Engineer: The target is an HTH hxlR-type domain-containing protein from Ktedonobacterales, possibly just one domain of it: METGELFRKIAGSDVWSTRCPSRRLLDLIADKWTMLVIVALADGPRHYSQLKRDVSGISHKMLSQTLQRLEKQCFVTRTVYPTVPPRVEYALTALAQTLLPTLCALIEWAQTHAVEFPMLEEEAK

The starting design is a 75-residue minibinder: SYSYSFKDLSPEQKALAALIIFYNFAKAIRRAYKKDGKKGVERIAKKLRRMIRSFKESFGENARELIEEVLKRLN

Backbone model:
Amino acid sequence: METGELFRKIAGSDVWSTRCPSRRLLDLIADKWTMLVIVALADGPRHYSQLKRDVSGISHKMLSQTLQRLEKQCFVTRTVYPTVPPRVEYALTALAQTLLPTLCALIEWAQTHAVEFPMLEEEAK
Amino acid sequence: SYSYSFKDLSPEQKALAALIIFYNFAKAIRRAYKKDGKKGVERIAKKLRRMIRSFKESFGENARELIEEVLKRLN
Repeated sequence: METGELFRKIAGSDVWSTRCPSRRLLDLIADKWTMLVIVALADGPRHYSQLKRDVSGISHKMLSQTLQRLEKQCFVTRTVYPTVPPRVEYALTALAQTLLPTLCALIEWAQTHAVEFPMLEEEAK
Repeated sequence: SYSYSFKDLSPEQKALAALIIFYNFAKAIRRAYKKDGKKGVERIAKKLRRMIRSFKESFGENARELIEEVLKRLN
């Protein structure tokens, strides 16, 4: 399917409606913190503290919320290892790994064309 | 280290990237309208107009059609 045809199909759909399931998926994957967390997991499983450190500027509240949403949508698995203390790891699912090329390229492109993209702006607190 | 250029993406991956970009602009416009009315919308529209040139480099002829459709849905 050519890119132009796909764009027309998407633009003609009800994706802009709050009831559309595709909009809910877009709200997840188009979110700045979601993209950055997915990319931070690209090289393998990470602990919460590693993600907090690697995703510059993310709050504990936002990281926790982002991981919960990703887990619910099957983009991230959360594994608890029975060590003392318990060790928790987050990893991308195979589904989420299919998004990596798109998200990595998008982030790089947005950074190259910088300041004009709303998704790179921090939300008001 | 995972590195991908926009030029390496398939047509489907480029379409998804474009959809993500325009979805975020649509959200920003709605938010700006609620906050500042028409002045807020024009502020975001100025940003979008500056980005159209970059979109042409990345999406070619298809970018114009996508941009026009997004603008229709925001009116």

How does it sit?

Analyst: All structures and binding effects here are computed, not measured. The binder has three helices. Helix 1 lies against target F7, L26, A30, L106 and P118, helix 2 meets target W109 and F117, and helix 3 reaches target F7 and W16. The opening loop rests around target P101 and A105.

Engineer: Call the best design so far the parent sequence. How does L9N/K47F compare with it?

Analyst: It is predicted to underperform badly, with no reliable pose. Binder L9, in the opening loop, packs against target P101, T102 and A105, while K47 in helix 2 pairs with target E121. Losing either the hydrophobic contact or the charge could be responsible.

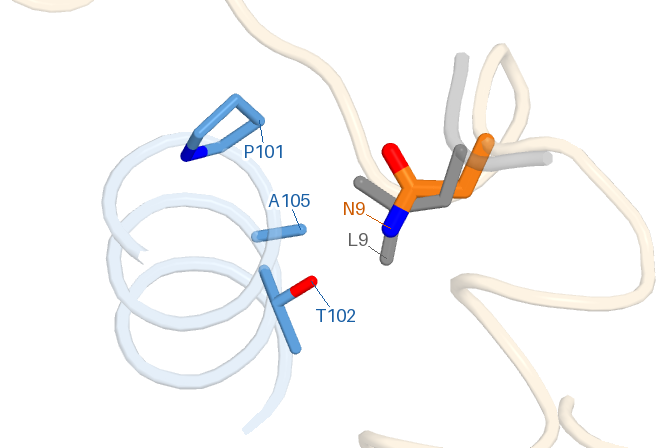
L9N near target P101, T102 and A105, with the old side chain gray, the new orange and target residues blue. Here and below, any dashes link polar atoms that lie close in one sampled model; the discussion ignores those that don't recur across predictions.

Engineer: Should R50K/F59Y/A63P bind worse than the parent sequence?

Analyst: No, it is predicted to bind better, and becomes the parent sequence. In helix 2, K50 gives up arginine's salt bridge to target E116, and the ring at 59 moves from target F7 to W109. Binder L19 picks up F7. Position 63, in helix 3, makes no lasting contact either way. The repacking may help, but no mutation is isolated.

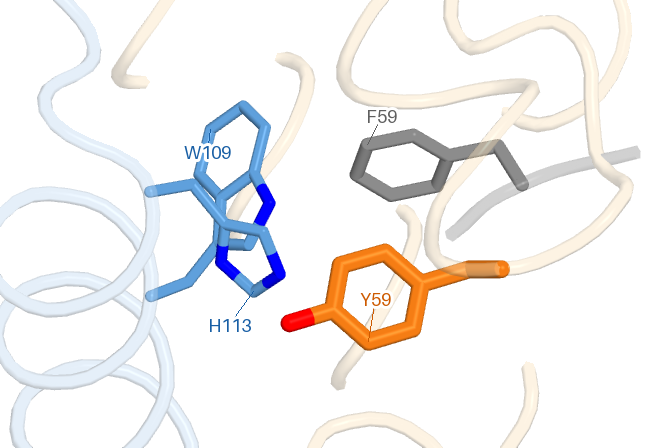
F59Y near target W109 and H113, with the old binder laid onto the new pose.

Engineer: Is E12D/F25A/R30N an upgrade?

Analyst: No, a predicted downgrade. All lie in helix 1. D12 loses the contact with target G4, A25 only grazes target P118 where phenylalanine packed, and binder L19 leaves target F7. N30 removes a positive charge near target R23, but lost packing may outweigh that relief.

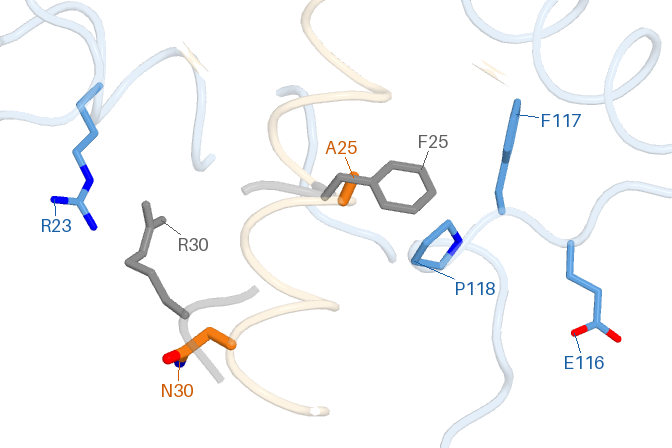
F25A/R30N with target R23, E116, F117 and P118.

Engineer: How does Y2H/F55H fare?

Analyst: It probably underperforms. H2, in the opening loop, loses tyrosine's contact with target A42. In helix 2, H55 hydrogen-bonds to target W109 instead of packing against it, while binder S58 loses its own bond there. A polar contact may be a poor substitute for phenylalanine's nonpolar face.

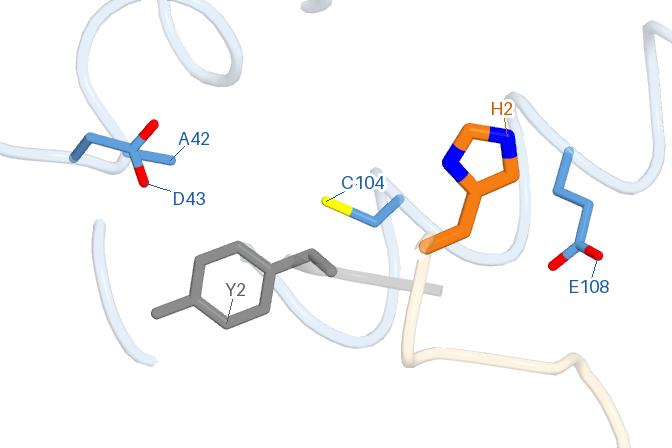
Y2H near target A42, D43, C104 and E108.

Engineer: Would L19K/F25A/M51L weaken binding?

Analyst: Yes, by prediction, and the pose shifts. In helix 1, L19 touches target F7, I10, A11 and L26; lysine keeps only L26, suggesting that charge suits this hydrophobic patch poorly. A25 leaves target P118. L51, in helix 2, keeps target W109 and trades V115 for E116 and F117.

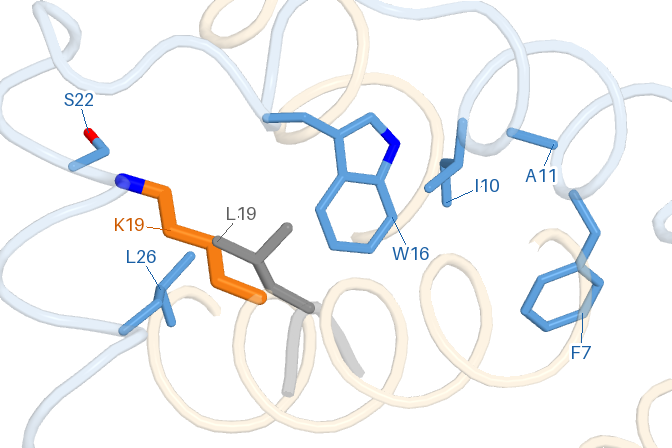
L19K near target F7, I10, A11 and L26.

Engineer: Is F6P/Y23R an upgrade?

Analyst: Yes, a predicted upgrade, and both mutations carry forward. In helix 1, tyrosine hydrogen-bonds to target R23 and D27. Arginine instead forms a salt bridge with D27 and still packs on target L26 and A30. Loop residue P6 merely brushes target A105 and W109, where phenylalanine packed. The charge pair is a plausible benefit, though proline's stiffening of the loop could also contribute.

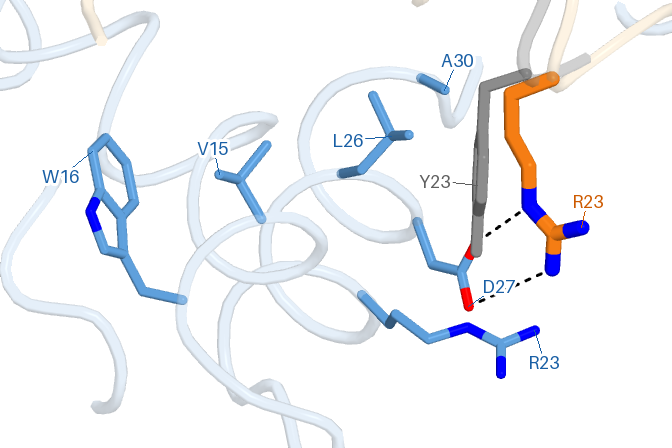
Y23R near target R23, L26, D27 and A30.

Engineer: What does S3K/P6M/Q13E do against this new parent sequence?

Analyst: It probably does worse. In the opening loop, M6 restores packing on target A105, L106 and W109, but K3 loses serine's hydrogen bond to target E108. E13, in helix 1, still touches target T3 but loses its hydrogen bond. Those bonds may matter more than bulk at 6.

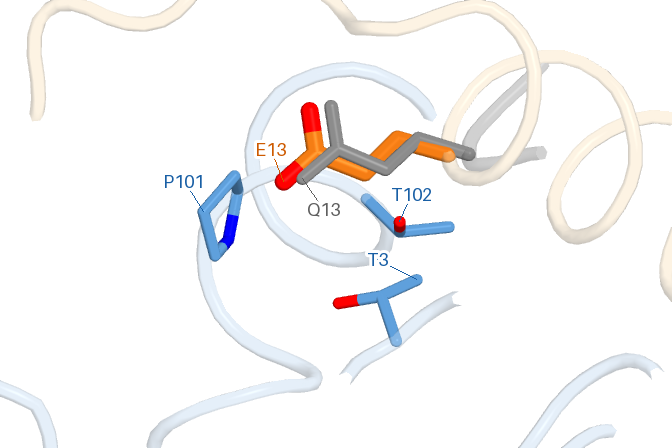
Q13E near target T3, P101 and T102.

Engineer: Should we expect weaker binding from M51F/E69D?

Analyst: Yes, much weaker in the prediction. F51 keeps methionine's contact with target W109 and adds F117. Position 69, in helix 3, has no stable contact before or after. The contacts do not explain so large a drop.

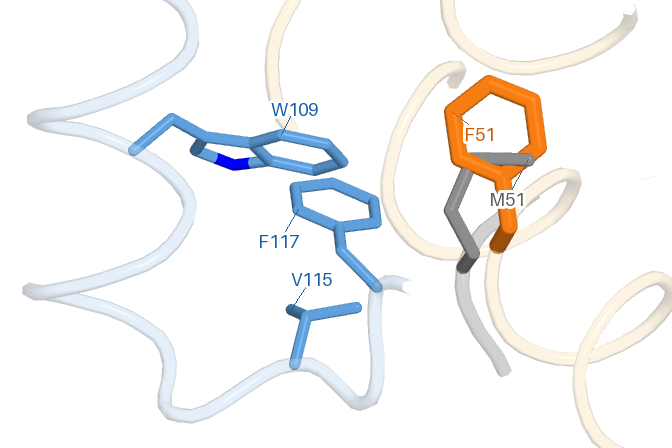
M51F near target W109, V115 and F117.

Engineer: Is Q13N/A15L/F55W a step up?

Analyst: No, a large predicted step down, without a dependable pose. Asparagine shortens the side chain bonding to target T3. A15 in helix 1 and F55 already pack against target F7 and W109 respectively, so enlarging them may cause crowding.

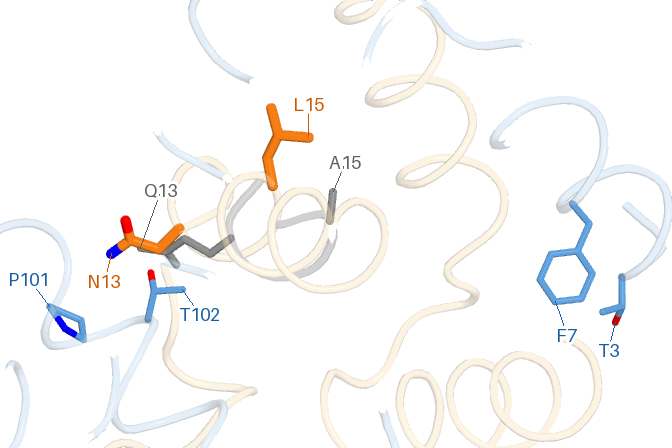
Q13N/A15L with target T3, F7, P101 and T102.

Engineer: How does Y4H/N75E compare?

Analyst: It probably matches the parent sequence, which stays. Loop residue Y4 covers target P101, C104 and A105, whereas histidine keeps only P101. Position 75, the binder's tail, holds no contact in either form. The extra tyrosine contacts appear dispensable here.

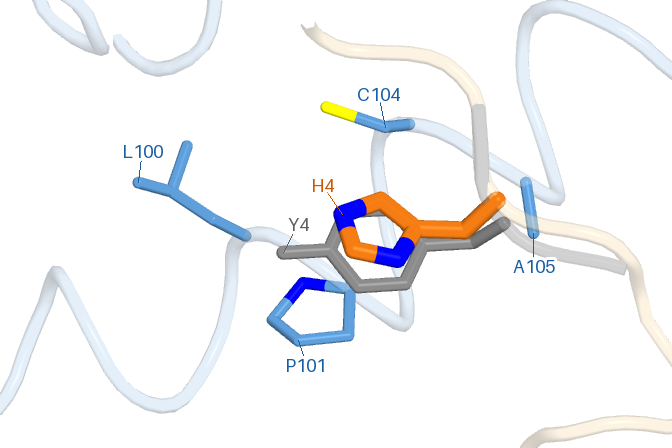
Y4H near target L100, P101, C104 and A105.

Engineer: Would F25V/K35R bind worse?

Analyst: Yes, that is the prediction. V25 leaves target P118 and only skims L120, while binder N24 and A28 lose target M119 and P118 respectively. R35, also in helix 1, gains hydrogen bonds to the backbone of target E123 and K125, apparently without compensating. Like alanine, valine may be too small at 25.

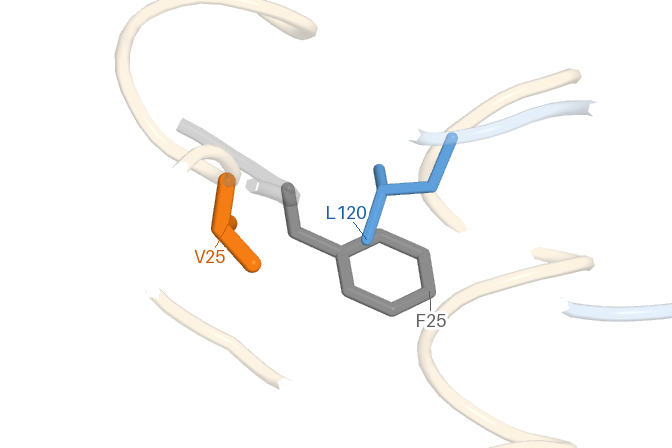
F25V near target L120, with the old binder laid onto the new pose.

Engineer: Is A15V/I20W/N75I an upgrade?

Analyst: No, a severe predicted downgrade, with no trustworthy pose. I20, in helix 1, nestles among target I29, A30, M35 and L106, where tryptophan may not fit. Valine also adds bulk beside target F7, so the cause is unresolved. Position 75 has no steady contact to lose.

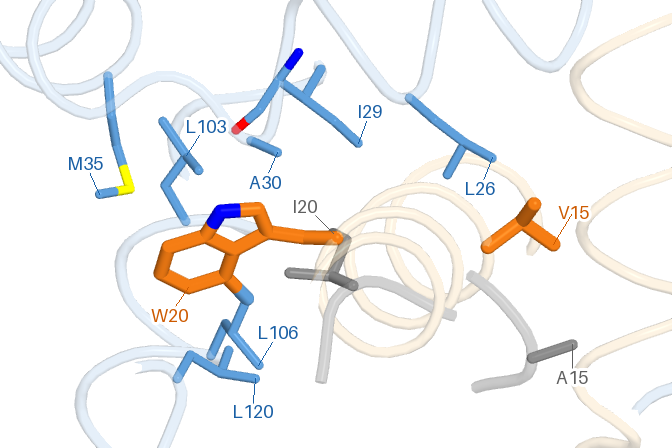
I20W/A15V with target residues including I29, A30, M35 and L106.

Engineer: How does S3K/N24I/S58N perform?

Analyst: It probably falls short. K3 hardly reaches target E108. In helix 1, I24 packs on target A30 and P118 but cannot replace asparagine's hydrogen bond to the A30 backbone. In helix 2, N58 still touches target W109 but loses serine's bonds to W109 and H113. Any of these losses could matter.

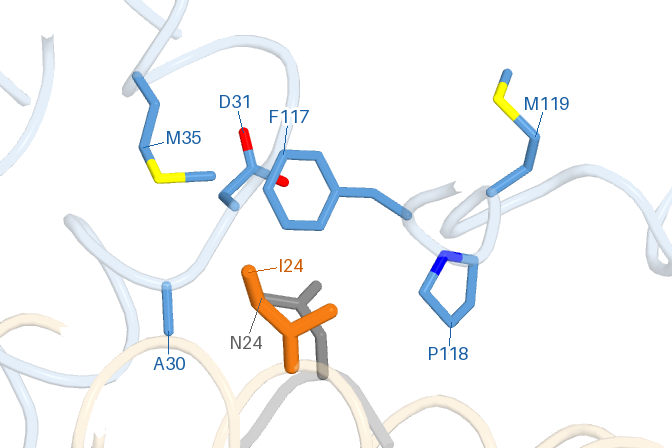
N24I near target A30, P118 and M119.

Engineer: Should R31K/F55L bind worse?

Analyst: Yes, far worse by prediction, and no pose is convincing. R31, in helix 1, only grazes target P118, whereas F55 packs on target W109. That makes the lost aromatic ring the likelier cause, though it is not isolated.

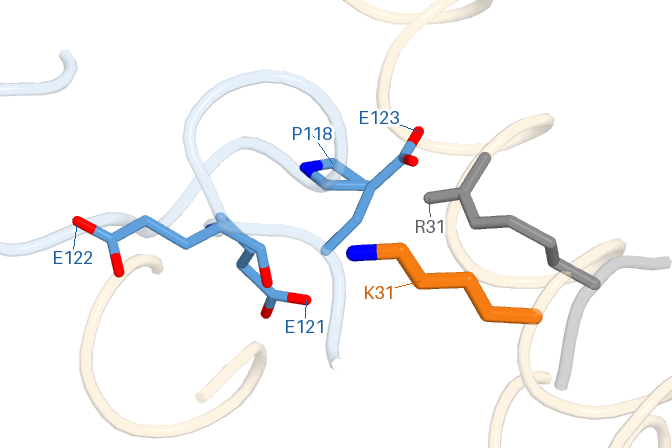
R31K near target P118 and E121 to E123, with the variant laid onto the earlier pose.

Engineer: Is M51F/F55R an improvement?

Analyst: No, a major predicted setback, again without a reliable pose. Both original side chains pack on target W109. A rigid ring at 51 and a charge at 55 may disrupt that fit.

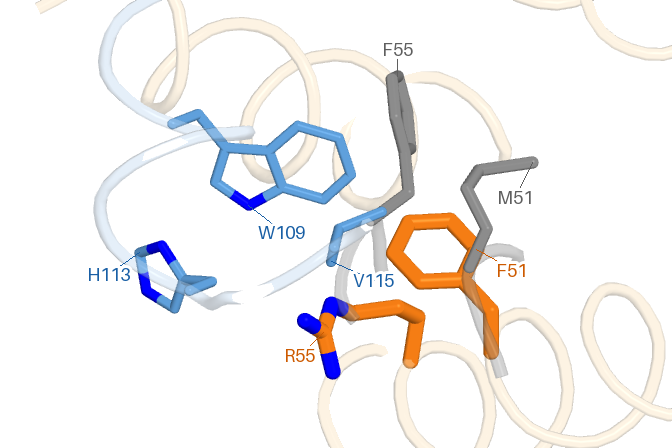
M51F/F55R near target W109, H113 and V115, with the variant laid onto the earlier pose.

Engineer: What is the effect of A28N/K47R?

Analyst: It probably underperforms. N28, in helix 1, loses alanine's packing on target P118 and just brushes M119. K47 pairs with target E116 in the parent sequence, but arginine packs on M119 instead. Binder N24 also loses its bond to target A30. Keeping a charge need not keep its salt bridge.

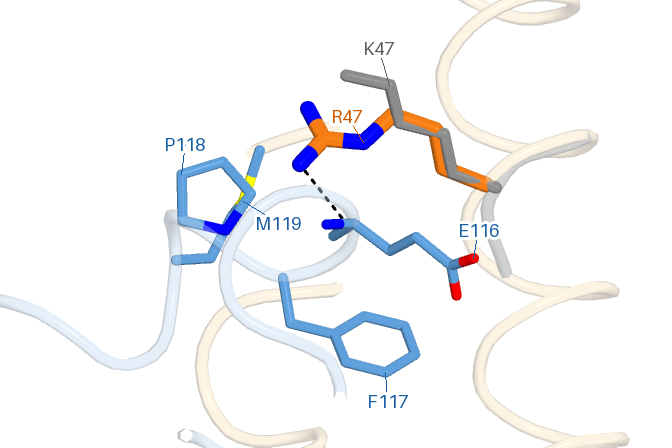
K47R near target E116 to M119, with the old binder laid onto the new pose.

Engineer: Would L19R/L71M weaken binding?

Analyst: Yes, greatly, according to the prediction, and the pose moves. R19 trades target F7 for L26, and M71, in helix 3, loses leucine's contacts with target F7 and A11. As with lysine, a charge at 19 may displace the binder.

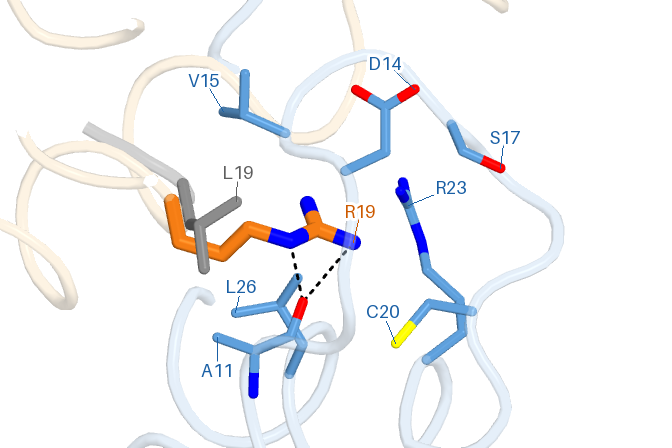
L19R near target A11, R23 and L26.

Engineer: Which design comes out best overall?

Analyst: The one carrying F6P/Y23R/R50K/F59Y/A63P, with a confidently modelled interface and predicted binding far better than the start: SYSYSPKDLSPEQKALAALIIFRNFAKAIRRAYKKDGKKGVERIAKKLRKMIRSFKESYGENPRELIEEVLKRLN

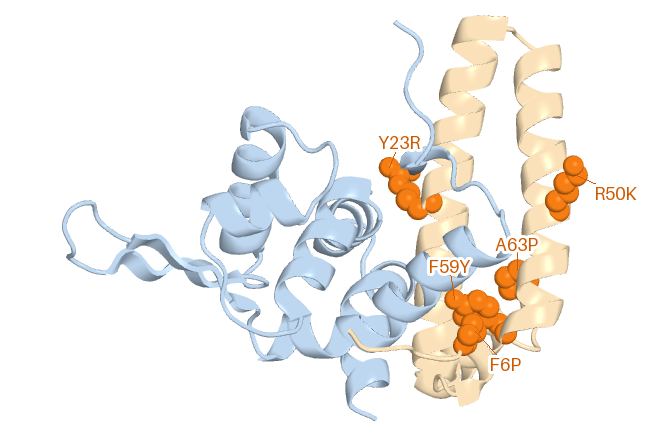
The final complex, with target pale blue, binder pale orange and side chains changed from the start as orange spheres.

Engineer: What does this target want from a binder?

Analyst: Every trial combines mutations, so individual preferences are inferences. The predictions favor hydrophobic cover for target F7, from a small A15 together with L16, L19 and L71, and a medium-sized I20 among target I29, A30, M35 and L106. Around target W109, they favor flexible M51 and aromatic F55 and Y59. Against target P118, they favor a ring at 25 and alanine at 28.

The favored polar pairings, binder first, are R23 with D27, K47 with E116, S3 with E108, Q13 with T3, N24 with the A30 backbone, and S58 with W109 and H113. Positions 4 and 75 look more tolerant. The predictions argue against charge at 19, added bulk at 15, 20 or 51, shrinking 25, and replacing phenylalanine at 55.